The binder in these designs, a nanobody, covers a surface of 2-hydroxychromene-2-carboxylate isomerase from Streptomyces longispororuber where helices bearing aromatic and aliphatic side chains meet loops that carry several arginines. All structures and changes in binding described here are computed, and none has been measured.

Target sequence: MSAPPAAPPRAAPRCYFSFRSPFSWLAWQEAAARHPELAARMEWVPFFDPDPLTARLVADRGGWSPFPDRPPGDDRVWEVPHLAYLAAARLGRGPDFLQAAFRAAFTRGLDLCDRAVVARVGRELGLDPAPLAHAADVPELRAHGLRALLDACADGVFSVPFFVHDHLRCFGLDRLDTFAALLPAPPPTPLSDRHQPAVSGRLRRSTA

Starting nanobody: EVQLVESGGGLVQAGGSLRLSCVASGITVSESFLAWYRQPPGNERDWVATIFKEYLLYADSVKGRFTVSRDNAKNTLYLQMNSLEPEDTATYYCWDNFYLIWGQGTLVTVSS

Structure prediction before any mutation:
Amino acid sequence: MSAPPAAPPRAAPRCYFSFRSPFSWLAWQEAAARHPELAARMEWVPFFDPDPLTARLVADRGGWSPFPDRPPGDDRVWEVPHLAYLAAARLGRGPDFLQAAFRAAFTRGLDLCDRAVVARVGRELGLDPAPLAHAADVPELRAHGLRALLDACADGVFSVPFFVHDHLRCFGLDRLDTFAALLPAPPPTPLSDRHQPAVSGRLRRSTA
Amino acid sequence: EVQLVESGGGLVQAGGSLRLSCVASGITVSESFLAWYRQPPGNERDWVATIFKEYLLYADSVKGRFTVSRDNAKNTLYLQMNSLEPEDTATYYCWDNFYLIWGQGTLVTVSS
């Protein structure tokens, strides 16, 4: 295949998604309903049609764009909802934002590329709406979005939803069950990681 | 270029039925994420039903009474509405998610 995995294996399975994608919305619902242990582990990574600046940066780094031509007059800025998701995820509210934004897009007919809609989603979740509505203007979040797109290229993502874990690649909602069935058991939670025999040890090593 | 044109609205008594049509041009109905929404007088638009590939989804308020379907040869989306209630009174809109295109709407009035 043209895009074997380039990145080292990650502990968490990934789903590349887009708020543009109805199948991403259905994958979110189906994962929660039918595969709750997978849903609890899964990292949701945005995959979106970038603005011209980010598109250039992807291309400069050897990436590629699988996005179809836009309809005439389509000037939507997909950074708006996707970087808002990254902002919410940094607050530990990624799943809440995903659920609310998917519902806004697919069961309320709202345009997530409208900053006012993103602000409304934030308020409904009890989050400060301004950082979410303006996430696409924040350089650190823009850099995070670029990394997400480059990760998608490295994982061979050509459309969404796209499920990845280690060498396992499954494209499409119709392969969610297969992905869940082939996924290895999660690593055990280390019970002794925070604990060490040093409890009785050398705490007085030259502290100031 | 992309258009959605609804028809079939009208006045109907409670308990009655109507079938709404949405003729699409510039998109292929069988490949599209299409939905029906409705806007009751003085209220926001509410989602009614969605069809996308083999997936059919309905709002709780219409389950069992409304059926969404399409005719790929006519490039047309349908909403069959049965057991109509006065609270179903609204302007009904066809919507395409990919292009964010709305039809002009068709008014349904359900009288008691």

Residues are numbered sequentially along each chain, with no antibody numbering scheme. Each design makes one mutation in the template, the best binder so far, which is initially the starting nanobody.

Binder F52, in CDR2, lies against target P22 and F23. Is F52Q predicted to strengthen binding?

Result: No, predicted binding gets weaker, and the template stays. The model cannot place this variant reliably, but a polar amide is probably a poor substitute for a phenyl ring on these nonpolar residues.

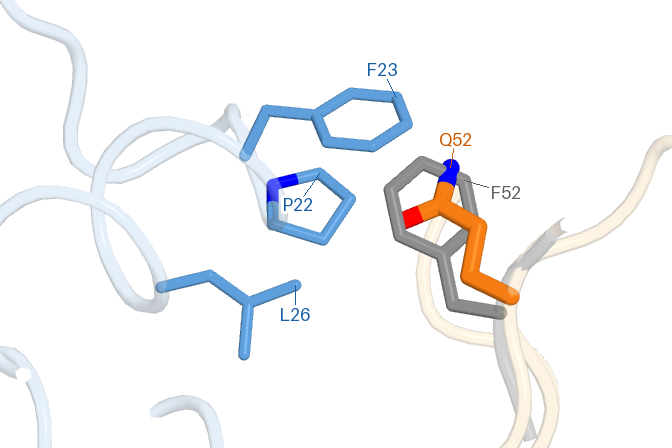
F52Q beside target P22, F23 and L26, with the old side chain gray, the new one orange and target residues blue. Throughout, dashed lines are the polar contacts of just the one model drawn; only those that persist from model to model count as bonds in the text.

In CDR3, F98 touches target P22 and makes a backbone hydrogen bond to target R76. How does F98S alter predicted recognition?

Result: Recognition is essentially unchanged in the model, and F98 stays. The variant's pose is uncertain, so its contacts offer no explanation.

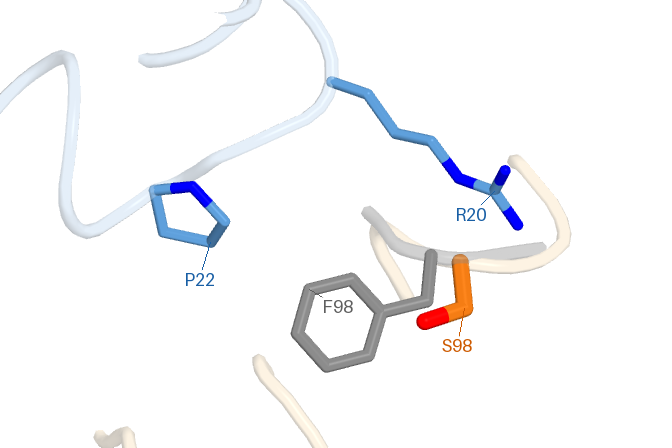
F98S with target R20 and P22.

Y55 of CDR2 rests on target F23, L26 and L173. How does Y55R stack up against the template on predicted binding?

Result: It falls behind and is dropped. No dependable pose emerges, though a charged side chain plausibly suits this hydrophobic patch less well than a ring.

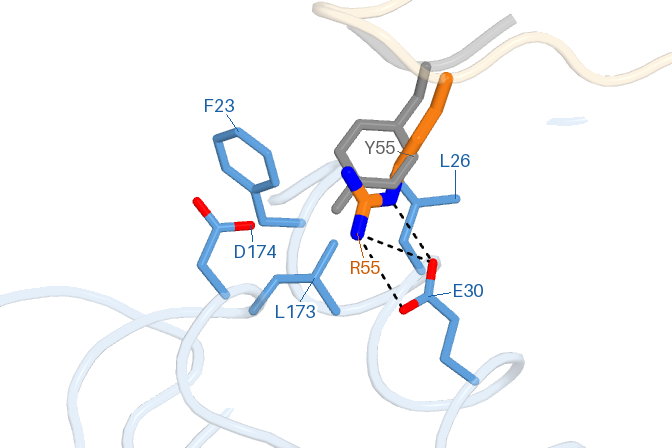
Y55R with target F23, L26, E30, L173 and D174.

N97, in CDR3, contacts target F106. Before N97W goes on an order sheet, is it expected to hurt binding?

Result: Yes, predicted binding suffers, so N97 stays. The binding geometry is unresolved, but the bulky indole may simply not fit.

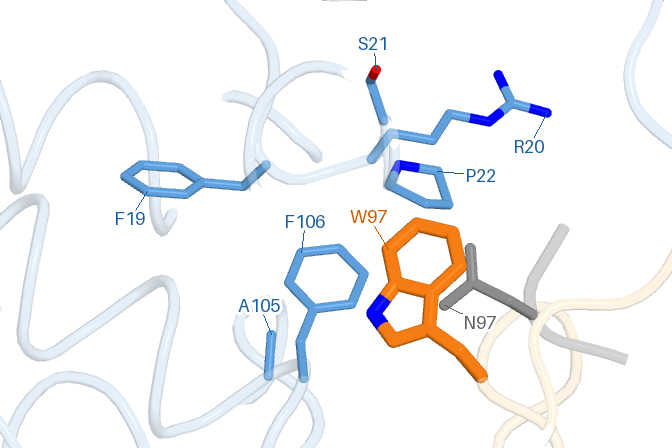
N97W with target R20, P22, A105 and F106.

K53 of CDR2 leans on target F23. Does K53Y strengthen binding in the model?

Result: Yes, predicted binding strengthens, and K53Y joins the template. Y53 meets the same F23, where an aromatic ring probably offers a broader, more rigid packing surface than a flexible lysine.

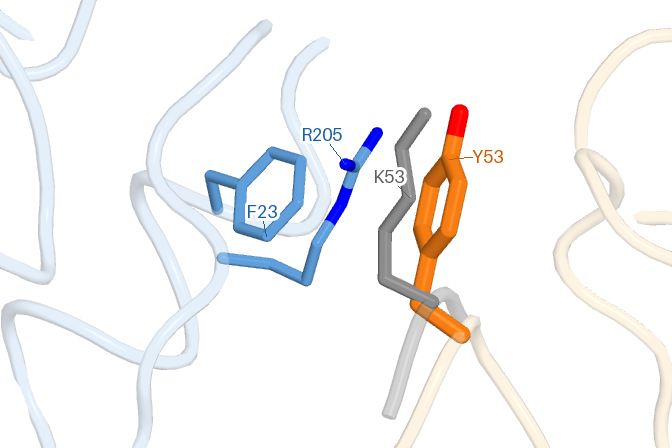
K53Y with target F23 and R205.

In this template, F52 still covers target P22 and F23. What does F52D do to predicted recognition?

Result: Recognition worsens sharply in the model, and F52 stays. No trustworthy pose is found. Aspartate is short and charged, so it likely gives up the ring's packing and is costly to bury.

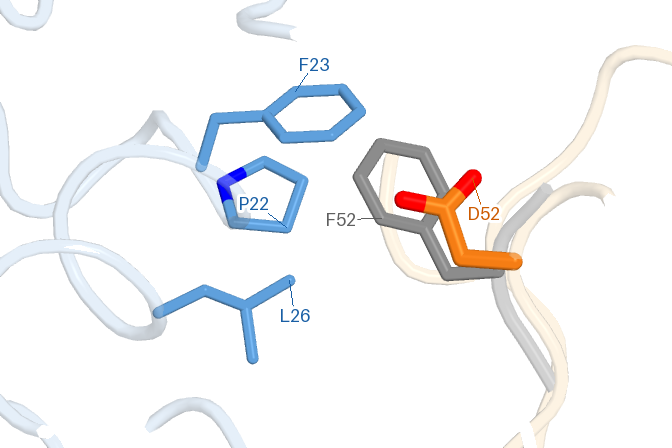
F52D with target P22, F23 and L26.

With Y53 present, the only contact of F98 is its backbone hydrogen bond to target R76. How does F98S now compare with the template on predicted binding?

Result: It comes out ahead and is carried forward. S98 keeps the hydrogen bond, which needs no particular side chain, so the ring appears dispensable. The contacts do not explain the gain, but the earlier neutral outcome suggests that this mutation depends on its background.

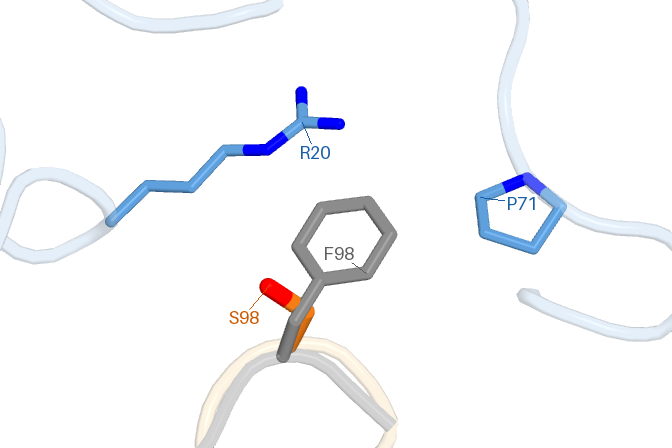
F98S with target R20 and P71.

F33, in CDR1, sits against target P22, W25 and F106. Would ordering F33L mean a loss of predicted binding?

Result: No, it is predicted to help, and the template takes on L33. Leucine reaches the same target residues. It may fit among their rings more comfortably while keeping the contact hydrophobic.

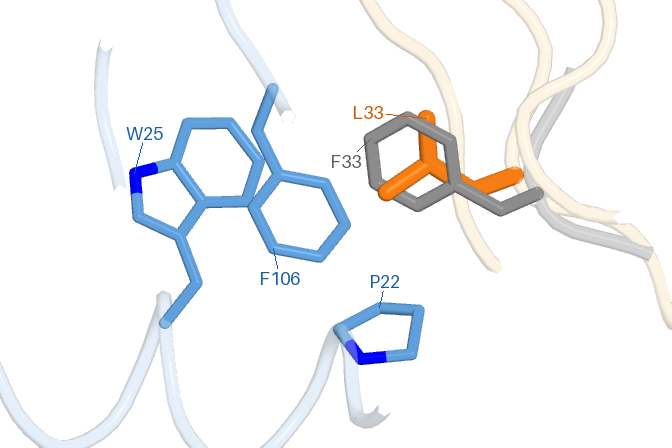
F33L with target P22, W25 and F106.

Binder N97 still touches target F106. Is N97K expected to strengthen binding?

Result: No, predicted binding gets much weaker, and the mutation is discarded. K97 lies against target A105 and F106 but brings its positive charge near target R76. Repulsion probably outweighs the added packing.

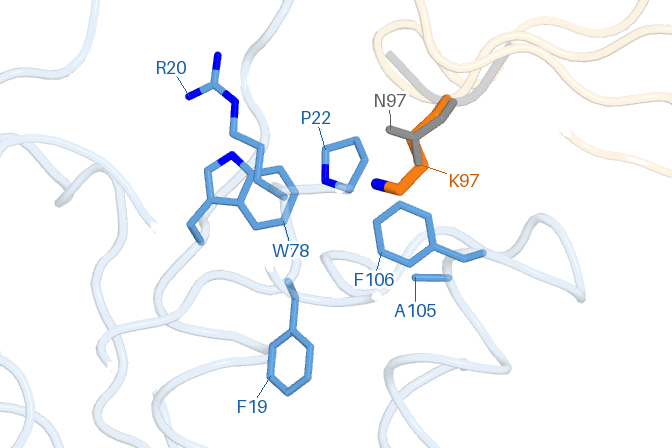
N97K with target R20, P22, A105 and F106.

L100 of CDR3 lies alongside target D111. How does L100E change recognition in the model?

Result: Predicted recognition is far poorer, so L100 remains. The variant cannot be positioned with confidence. A carboxylate near D111 could be repelled, and leucine's nonpolar contact would also be lost.

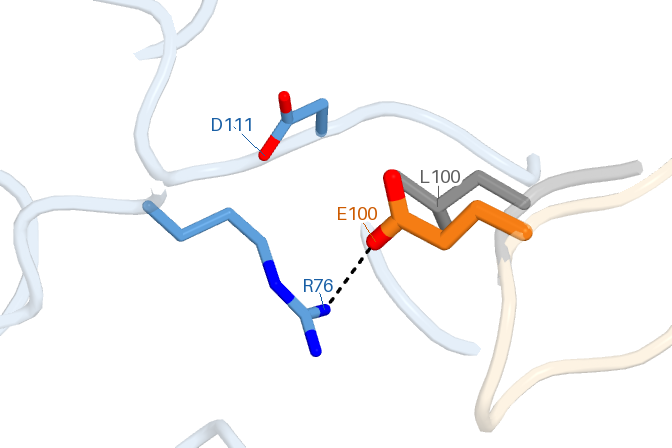
L100E with target R76 and D111.

F52 continues to contact target P22 and F23. Where does F52W stand against the template on predicted binding?

Result: It is far behind, and F52 is retained. Without a reliable pose the reason is tentative, but aromatic character alone seems insufficient, and the larger ring may crowd the site.

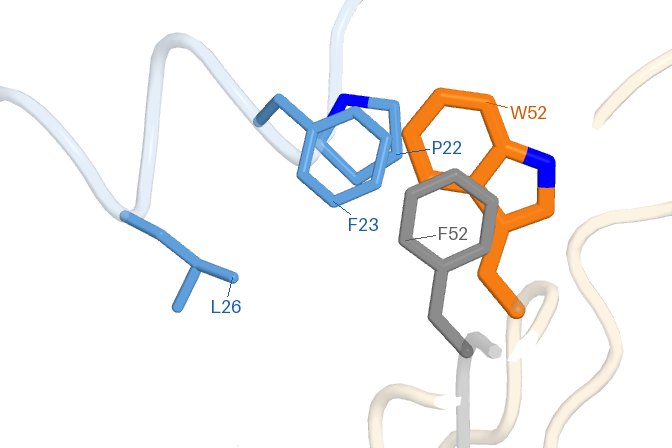
F52W with target P22, F23 and L26.

Binder L33 nestles against target P22, W25 and F106. Before L33I is ordered, should we expect it to hurt binding?

Result: Yes, predicted binding suffers badly, and L33 stays. The model settles on no clear pose. Isoleucine matches leucine in size but branches nearer the backbone, so shape is the likely problem.

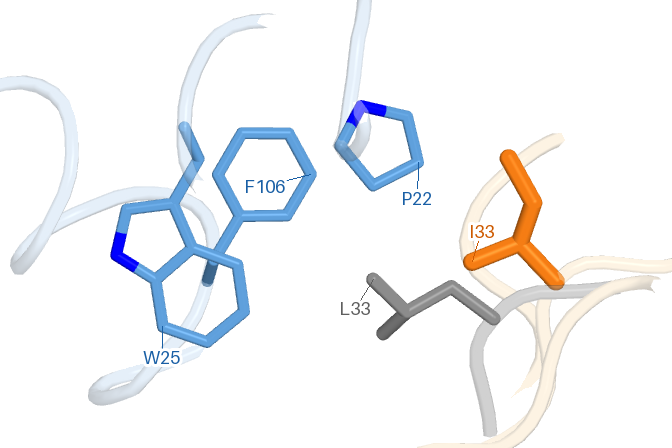
L33I with target P22, W25 and F106.

Binder Y53 rests on target F23. Does Y53I strengthen predicted binding?

Result: No, binding is predicted to be much weaker, and Y53 is kept. The placement of the variant is doubtful, but isoleucine may lack the reach and flat face that tyrosine presents to F23.

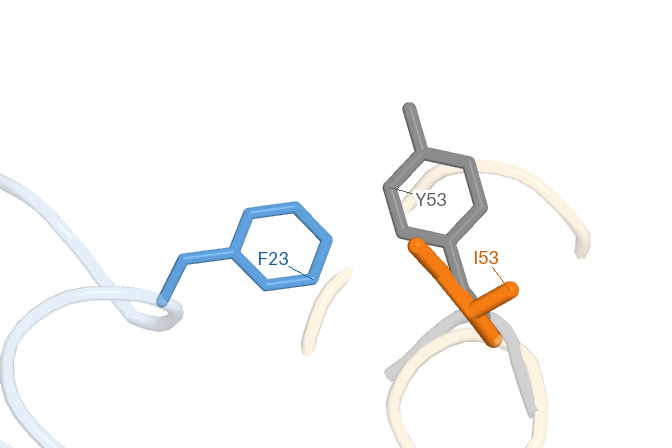
Y53I with target F23.

Y99, in CDR3, touches target P71. How does Y99W affect predicted recognition?

Result: Recognition is about the same in the model, so the template keeps Y99. W99 also meets P71. Aromatic faces pack well against proline, and either ring seems adequate here.

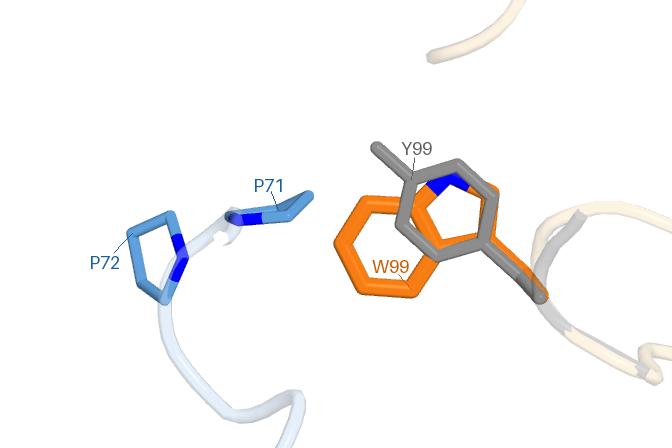
Y99W with target P71 and P72.

Consider F52 again, on target P22 and F23. How does F52M measure up to the template on predicted binding?

Result: It trails by a wide margin and is set aside. Its pose is uncertain. Methionine is hydrophobic but flexible, and together with glutamine, aspartate and tryptophan it suggests a need for phenylalanine's particular size and shape.

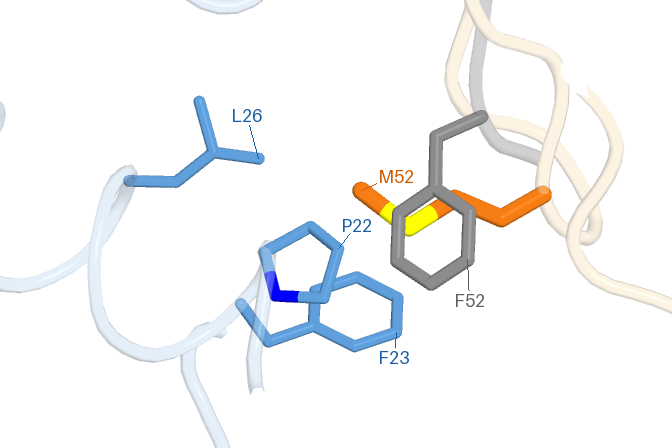
F52M with target P22, F23 and L26.

Y53 remains against target F23, and Y53K restores the starting residue. Is this reversal expected to hurt binding?

Result: Yes, predicted binding suffers greatly, and Y53 stays. In this template, K53 holds no lasting contact with the target, which supports the inference that the ring helps secure CDR2 on F23.

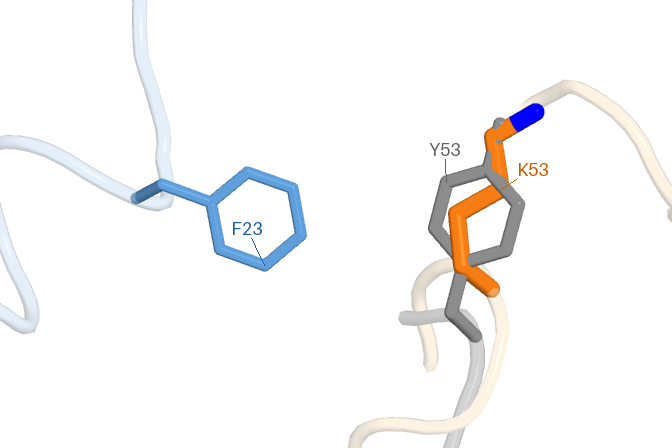
Y53K with target F23.

The target contact of binder N97 is still F106. Is N97Q predicted to strengthen binding?

Result: Yes, predicted binding strengthens, and Q97 enters the template. It keeps F106, also touches target P22, and hydrogen bonds to the backbone of target R20. An extra methylene probably brings the amide within reach, without lysine's charge or tryptophan's bulk.

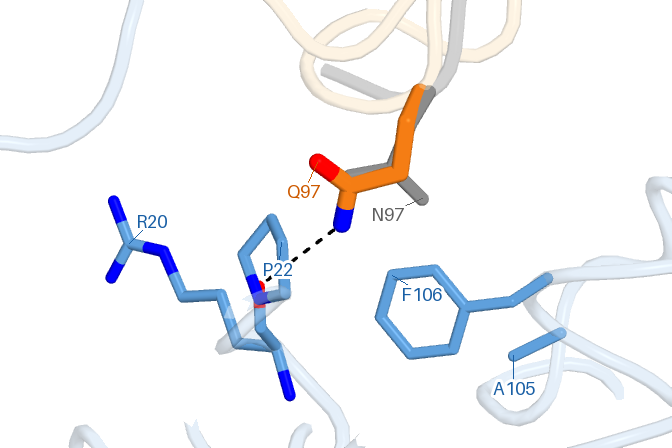
N97Q with target R20, P22, A105 and F106.

Binder Y55 now lies against target L26 and L173. How does Y55I alter predicted recognition?

Result: Recognition worsens greatly in the model, so Y55 stays. I55 keeps L26 but loses L173, and is probably too short to span the patch. Since the longer arginine also fares worse, a nonpolar ring face seems to matter as well as reach.

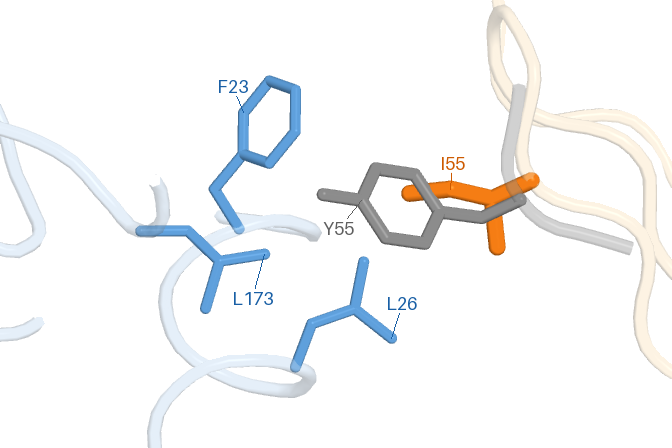
Y55I with target F23, L26 and L173.

The best design overall is F33L+K53Y+N97Q+F98S. It is predicted to bind far better than the starting nanobody, and its interface is modelled with confidence.

Final nanobody: EVQLVESGGGLVQAGGSLRLSCVASGITVSESLLAWYRQPPGNERDWVATIFYEYLLYADSVKGRFTVSRDNAKNTLYLQMNSLEPEDTATYYCWDQSYLIWGQGTLVTVSS

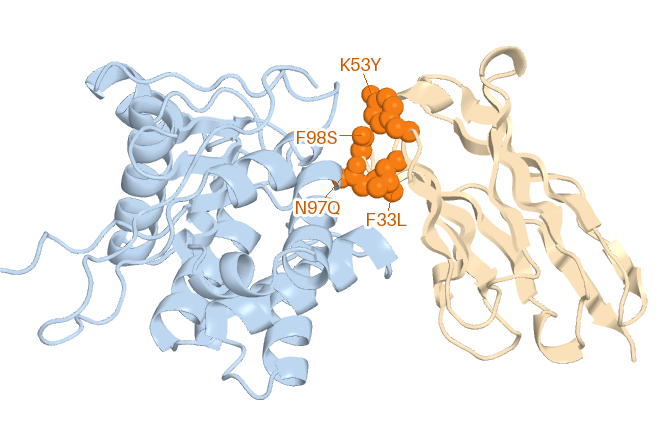
The whole final complex, with the target pale blue, the binder pale orange and the side chains that differ from the start as orange spheres.

On this target, the predictions favor closely fitted hydrophobic side chains over the helical surface. They prefer leucine at binder position 33 against target P22, W25 and F106, and phenylalanine at 52 against target P22, F23 and L26. Tyrosine is favored both at 53, on target F23, and at 55, across target L26 and L173.

In CDR3, the predictions favor neutral glutamine at 97 to reach the target R20 backbone, and small serine at 98, whose backbone bonds to target R76. Position 99 accepts tyrosine or tryptophan on target P71, while 100 does better with leucine than glutamate beside target R76 and D111.

Other modelled contacts go untested: binder L57 on target W25, Y37 and W47 on target T107, Y37 and W95 at the target's R108 and G109 loop, and a salt bridge from binder E44 to target R120.

The predictions argue against charged side chains at 52, 53, 55, 97 and 100, tryptophan at 52 or 97, glutamine or methionine at 52, and isoleucine at 33, 53 or 55. On this surface, a side chain appears to need a matching shape as well as suitable chemistry.